Target, flavodoxin from Urinicoccus: MAKKTLVLYFSVNQHTELLAKTIQEKIGADIEAVHPVEEYPDNYNVLVTMIKEQIEKNEIPAAKALEHKLEDYDTILVGTPNWWSHIAPPLLGLMQANKVEGKKVGIFATHIGGGIGGIEEAVKKEWPDNDYLESLEIYGDGGSNRDRLVDEWLEKVNLK

Starting nanobody binder, numbered sequentially like the target: QVQLQESGGGLVQPGGSLRLSCAASGFTFDIGLMRWYRQAPGEEREFVAFIRVGDGSTNYADSVKGRFTISRDNGKNTLYLQMNSLKPEDTAVYFCVATTRILYDSWGQGTQVTVSS

Computed backbone of the complex, before any changes:
């Protein structure tokens, strides 16, 4: 069976989505966005309040079922924005509903100053029995550096 | 919600200069990153430059390095793009984008820059 990679990500806007698509295109992976069952609102203040409450109260939203079956992949790359050093709650909800073991797992994150934050710990807590690659973190959408940084990371973790 | 208004676009000859401005208002306290994008007719939007609000560090697309300078006025939440040595290839609608701590983007409506002899 051919080795297969899935890029699995959550994005509210374009930053993590752009990074995920860049990775997917460079290695020819499958890609799927995670969606919460209850979509986040468009109003910024309501959105920020809702996210903060989810994180502070450990309220994990349910995620919609995936179209791709995680068991079909030997490598899963998980992408999230850094929200106050935290993994995006909808991605956490997806992971809690879909346990994975015995795979290579890579983590990529977008941020505006917090780096990877607590995201590695959160992912490893939910999916502990996997072989973890070195994580990638990108400021904003990476600007002109995104392609180079992704290429360097993919080579380092032996996916390219 | 952050609201953005660009100004300073116009018609300029090759080799000329323009200075774009973008005024941010509303809930601007959450802005951590400010950017310029541009879109030529029939093309996808492409990255031009960003500036980090915290430390003022900058990043530029290769096509504009050395010709364009992004900056901001710390006290007024105003973003600038100084465009020198303009080429016909720089013709586009230029968009200001503000990015918040949750990586939420607010986009301006754009200002047209036309470089033509």
């Amino acid at each position: 069976m051919a080795k297969k990679t899935l890029v699995l990500y959550f994005s509210v806007n374009q930053h993590t989505e752009l990074l995920a698509k860049t990775i997917q295109e460079k290695i020819g992976a499958d890609i799927e966005a995670v969606h919460p069952v209850e979509e986040y609102p468009d109003n910024y203040n309501v959105l920020v309040t809702m996210i903060k409450e989810q994180i502070e109260k450990n309220e994990i939203p349910a995620a919609k079922a995936l179209e791709h079956k995680l068991e079909d992949y030997d490598t899963i790359l998980v992408g999230t924005p850094n929200w106050w050093s935290h993994i995006a709650p909808p991605l956490l909800g997806l992971m809690q509903a879909n346990k994975v073991e015995g795979k290579k797992v890579g983590i990529f994150a977008t941020h505006i100053g917090g780096g990877i934050g607590g995201i590695e710990e959160a992912v490893k807590k939910e999916w502990p029995d996997n072989d973890y690659l070195e994580s990638l973190e990108i400021y904003g959408d990476g600007g002109s550096n995104r392609d180079r940084l992704v290429d360097e990371w993919l080579e380092k973790v032996n996916l390219k | 919600q952050v609201q953005l208004q660009e100004s300073g676009g116009g018609l300029v000859q090759p080799g000329g200069s323009l200075r774009l401005s973008c005024a941010a208002s509303g809930f601007t306290f959450d802005i951590g990153l400010m950017r310029w994008y541009r879109q030529a007719p029939g093309e996808e939007r492409e990255f031009v430059a960003f500036i980090r609000v915290g430390d003022g560090s900058t990043n530029y697309a290769d096509s504009v390095k050395g010709r364009f300078t992004i900056s901001r006025d710390n006290g007024k939440n105003t973003l600038y793009l100084q465009m020198n040595s303009l080429k016909p290839e720089d013709t586009a609608v230029y968009f200001c984008v503000a990015t918040t701590r949750i990586l939420y983007d607010s986009w301006g409506q754009g200002t047209q820059v036309t470089v033509s002899s």

Every structure and effect on binding described here is computed, not measured.

## Step 1: Positions 35, 100, 103, 105

Q: Binder R35 forms a salt bridge with target D141, T100 hydrogen-bonds to target Y44, and L103 and D105 both contact target H15. What do R35->K, T100->G, L103->N and D105->Y do?

A: Predicted affinity falls, so the starting design remains the template. No reliable pose emerges to show which mutation is responsible.

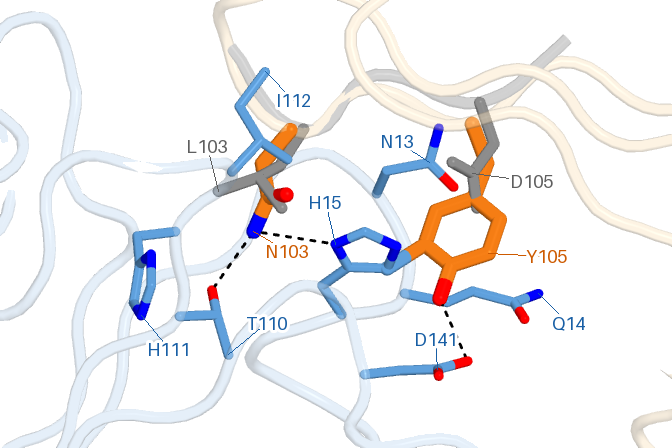
L103->N and D105->Y near target N13, H15 and I112, with old side chains gray, new ones orange and target residues blue. Dashes in these pictures mark polar contacts in a single prediction; the description keeps to bonds found in a majority of the models.

## Step 2: Positions 52, 100, 101, 104

Q: Binder R52 rests on target Y139, T100 and Y104 touch target Y44, and R101 sits near the like-charged target K52. How do R52->P, T100->G, R101->Q and Y104->R fare?

A: The design ranks better and becomes the template. P52 still meets target Y139, the G100 and Q101 backbones bond to target Y44, and Q101 reaches target W84. R104 keeps the tyrosine's bond to the target D42 backbone. Relief of charge repulsion may help, but no mutation is tested alone.

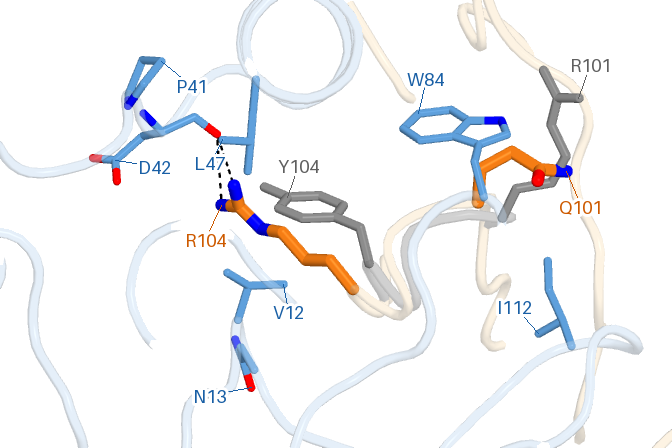
Y104->R and R101->Q with target D42, L47 and W84.

## Step 3: Position 54

Q: Binder G54, in CDR2, has no lasting target contact. What follows from G54->R?

A: Predicted affinity rises sharply, and R54 joins the template. It only grazes target I112, G113 and Y139, while binder F29 gains packing on target Y44 and N45. Such light contact hardly explains the gain; replacing a flexible glycine may steady the loop.

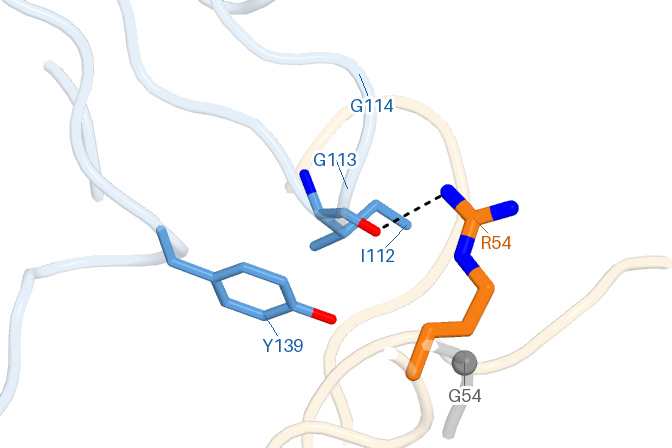
G54->R beside target I112, G113 and Y139.

## Step 4: Position 105

Q: In CDR3, binder D105 hydrogen-bonds to target H15 and, backbone to backbone, to target N13. What does D105->P do?

A: It ranks far worse, with no dependable pose. Proline lacks both a backbone NH and a polar side chain, so it may disrupt these bonds or bend the loop.

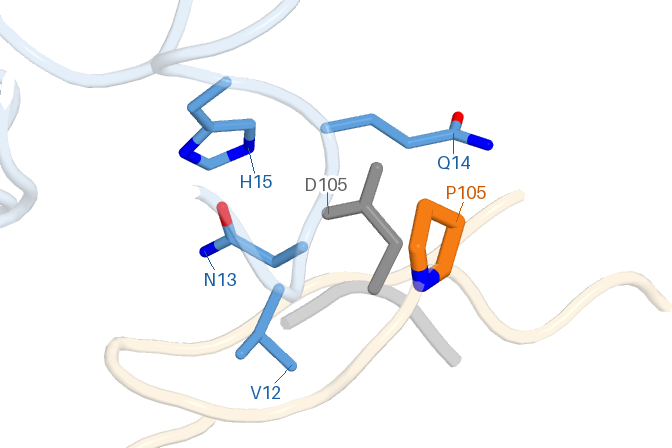
D105->P near target N13 and H15.

## Step 5: Positions 29, 32, 103, 105

Q: Binder F29 lies against target Y44, N45 and V48, the G32 backbone bonds to target Y139, and L103 and D105 meet target H15. What happens with F29->Y, G32->S, L103->M and D105->N?

A: Predicted affinity decreases greatly, and the binder cannot be placed reliably. Each swap looks mild, but together they may disturb too many parts of the interface.

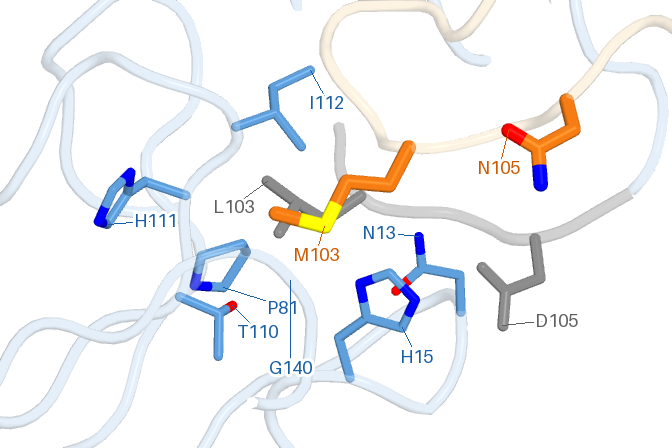
L103->M and D105->N among target N13, H15 and P81.

## Step 6: Position 103

Q: Binder L103, in CDR3, nestles among target H15, P81, T110, H111 and I112. How does L103->E compare?

A: The variant ranks far worse, although E103 hydrogen-bonds to target S11, T16 and nearby backbone. Binder G26 and T28 also lose their backbone bonds to target N45. Stripping water from a carboxylate probably costs more than the new bonds repay.

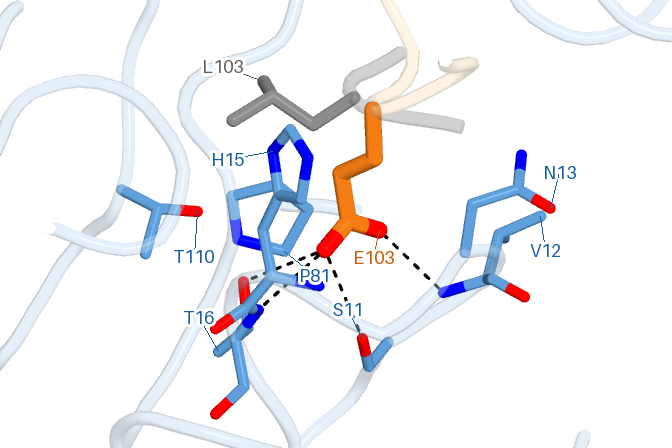
L103->E with target S11, H15, T16 and P81.

## Step 7: Position 28

Q: Binder T28, in CDR1, touches target N45 and bonds to it through both backbone and side chain. What is the effect of T28->S?

A: Predicted affinity falls steeply. S28 holds no stable contact, and binder T99 and D105 lose bonds to target H15 and N13, respectively. Serine keeps the hydroxyl, so threonine's methyl group may help position the loop.

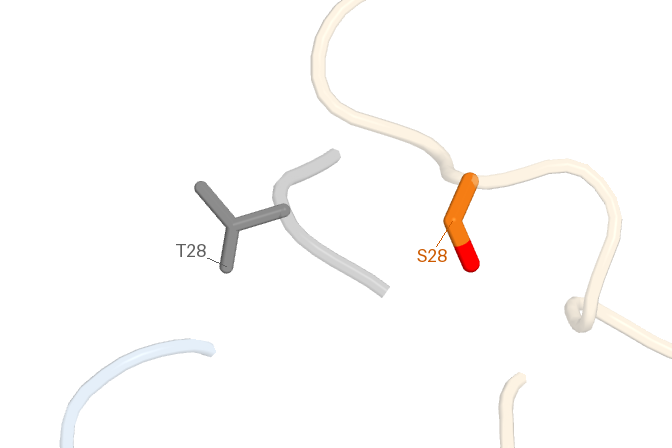
T28->S, with the old binder superimposed on the new pose.

## Step 8: Positions 33, 50, 54, 100

Q: Binder L33 and F50 press on target Y139, R54 brushes it, and the G100 backbone bonds to target Y44. What comes of L33->Q, F50->I, R54->H and G100->Y?

A: This combination ranks far worse and yields no trustworthy pose. Poorer hydrophobic packing around target Y139 or crowding at binder position 100 could contribute.

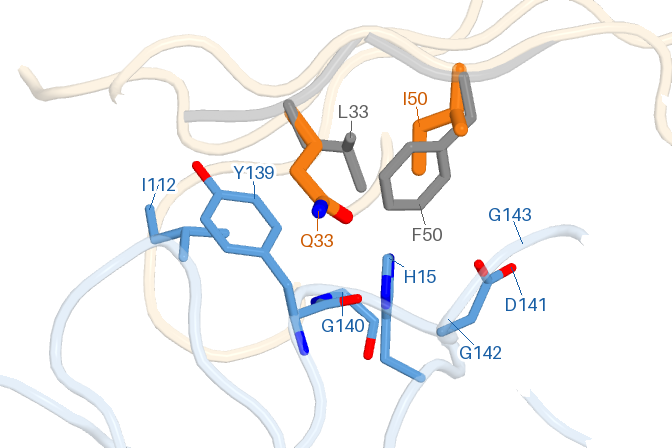
L33->Q and F50->I, overlaid on the earlier pose, near target Y139, G142 and G143.

## Step 9: Positions 28, 29, 103, 104

Q: Binder T28 and F29 contact target N45, L103 sits by target P81, and R104 forms a salt bridge with target D42. What do T28->I, F29->D, L103->E and R104->Q bring?

A: A large decrease in predicted affinity follows. I28 and D29 disengage, E103 bonds to target H15 and T110, and Q104 trades the salt bridge for a bond to target N13. Step 6 makes E103 a suspect, though lost CDR1 contacts may add to the cost.

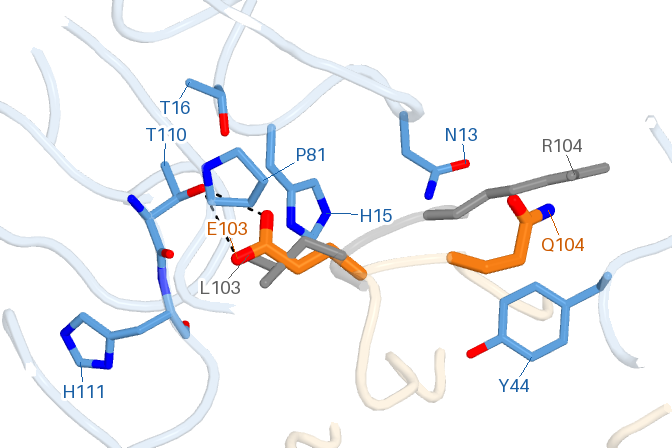
L103->E and R104->Q with target N13, H15, Y44 and T110.

## Step 10: Positions 26, 29, 32, 103

Q: The binder G26 and G32 backbones bond to target N45 and Y139, respectively, while F29 meets target Y44 and L103 meets target P81. How do G26->S, F29->P, G32->K and L103->I fare?

A: They rank far worse, leaving the pose uncertain. Replacing two glycines and adding a proline may reshape CDR1, and isoleucine's separate effect is unknown.

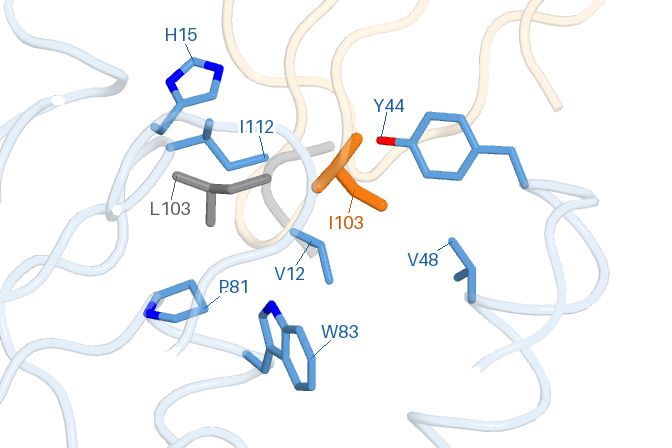
L103->I, overlaid on the earlier pose, near target H15, P81 and I112.

## Step 11: Position 104

Q: Binder R104 pairs with the acidic target D42 and lies against target Y44. What does R104->K change?

A: Predicted affinity is essentially unchanged, and the template keeps R104. K104 leans on target N13 and Y44 without the salt bridge, suggesting that the bridge is dispensable or that new contacts offset its loss.

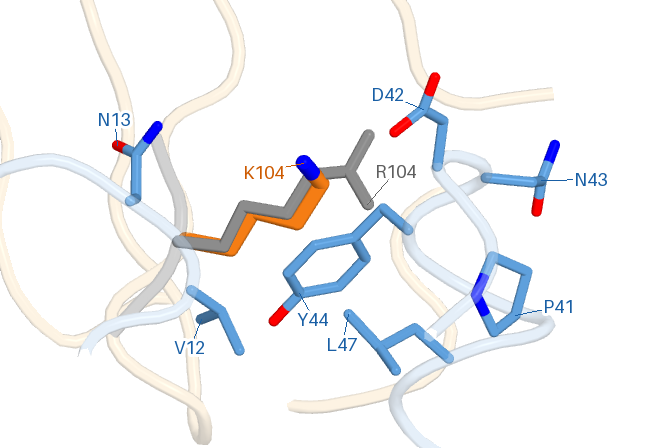
R104->K beside target N13, D42 and Y44.

## Step 12: Position 55

Q: Binder D55, in CDR2, only skims target Y139. What happens with D55->Y?

A: Predicted affinity increases, and Y55 enters the template. Its ring lies against target G113 and Y139, and the binder V53 and R54 backbones gain bonds to that tyrosine. Fuller CDR2 contact probably outweighs the packing that binder T28 and F29 lose on target N45.

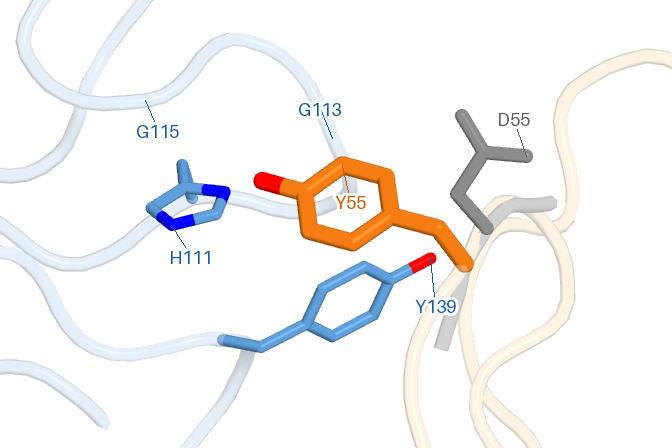
D55->Y with target G113 and Y139.

## Step 13: Position 99

Q: Binder T99, in CDR3, rests against target H15. How does T99->Q compare?

A: It ranks far worse, and no reliable complex is modelled. The longer glutamine may not fit where the compact threonine sits.

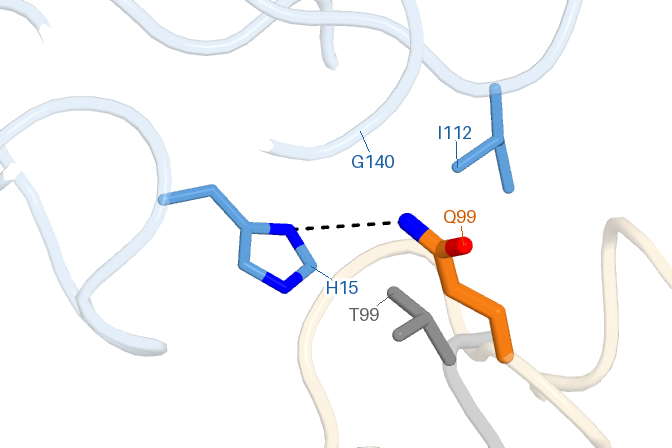
T99->Q near target H15, I112 and G140.

## Step 14: Positions 52, 55, 103, 104

Q: Binder P52 and Y55 touch target Y139, L103 touches target P81, and R104 pairs with target D42. What follows from P52->N, Y55->D, L103->E and R104->F?

A: Predicted affinity falls greatly. N52 bonds to target Y139 and E103 to target T110, but D55 loses contact and F104 retains only target Y44. Reversing step 12 and repeating step 6 probably both contribute.

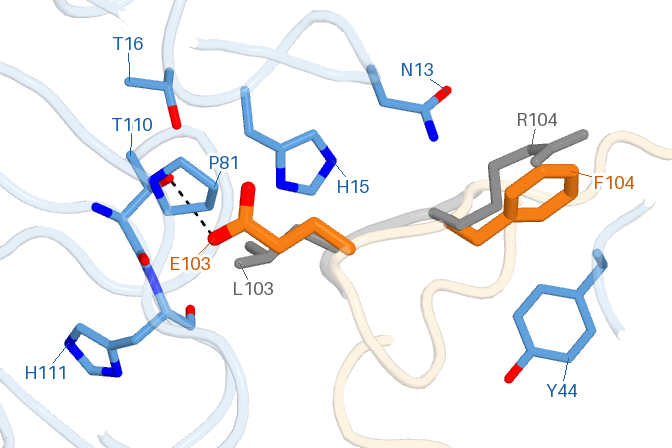
L103->E and R104->F among target H15, Y44 and T110.

## Step 15: Position 59

Q: Binder N59, in CDR2, hydrogen-bonds to target G142 and S144 and lies against target G143. What does N59->G do?

A: The design ranks far worse, with no convincing pose. Glycine removes the side chain, which likely anchors the binder to this target loop.

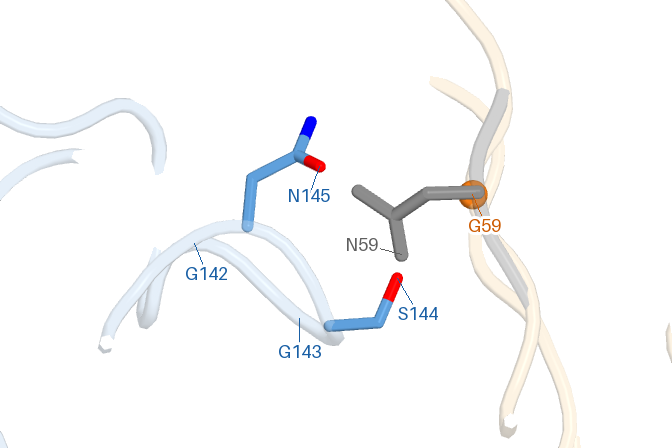
N59->G, overlaid on the earlier pose, beside target G142, G143 and S144.

## What the predictions favor

The best design is the template from step 12, which ranks far better than the start. It carries R52->P, G54->R, D55->Y, T100->G, R101->Q and Y104->R.

Final sequence: QVQLQESGGGLVQPGGSLRLSCAASGFTFDIGLMRWYRQAPGEEREFVAFIPVRYGSTNYADSVKGRFTISRDNGKNTLYLQMNSLKPEDTAVYFCVATGQILRDSWGQGTQVTVSS

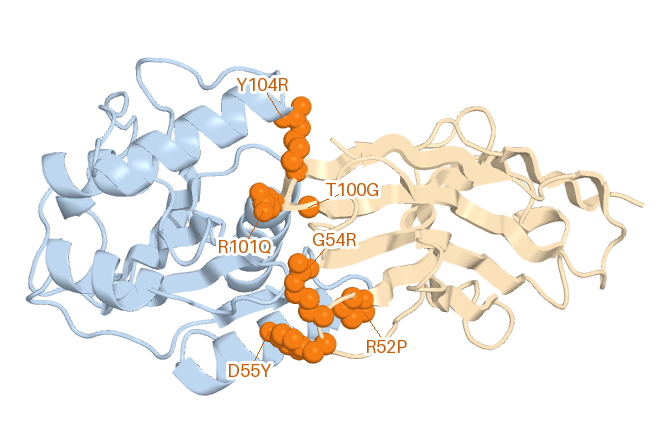
The final complex, with the target pale blue, the binder pale orange and side chains that differ from the start as orange spheres.

The predictions favor a hydrophobic CDR3 tip, with binder I102 against target Y44, L47, V48, W83 and W84, and L103 among target H15, P81 and I112. Compact T99 and hydrogen-bonding D105 suit target H15, while binder position 104 accepts arginine or lysine.

Around target Y139, they favor packing from binder L33, F50, P52 and Y55, with arginine rather than glycine at binder position 54. The adjoining target loop takes polar partners: binder R35 for target D141, and binder N59 for target G142 and S144.

On the binder, the predictions argue against glutamate at 103 despite its hydrogen bonds, proline at 105, glutamine at 99 and glycine at 59. Serine at 28 also fares poorly when tried, although T28 is not among the final contacts.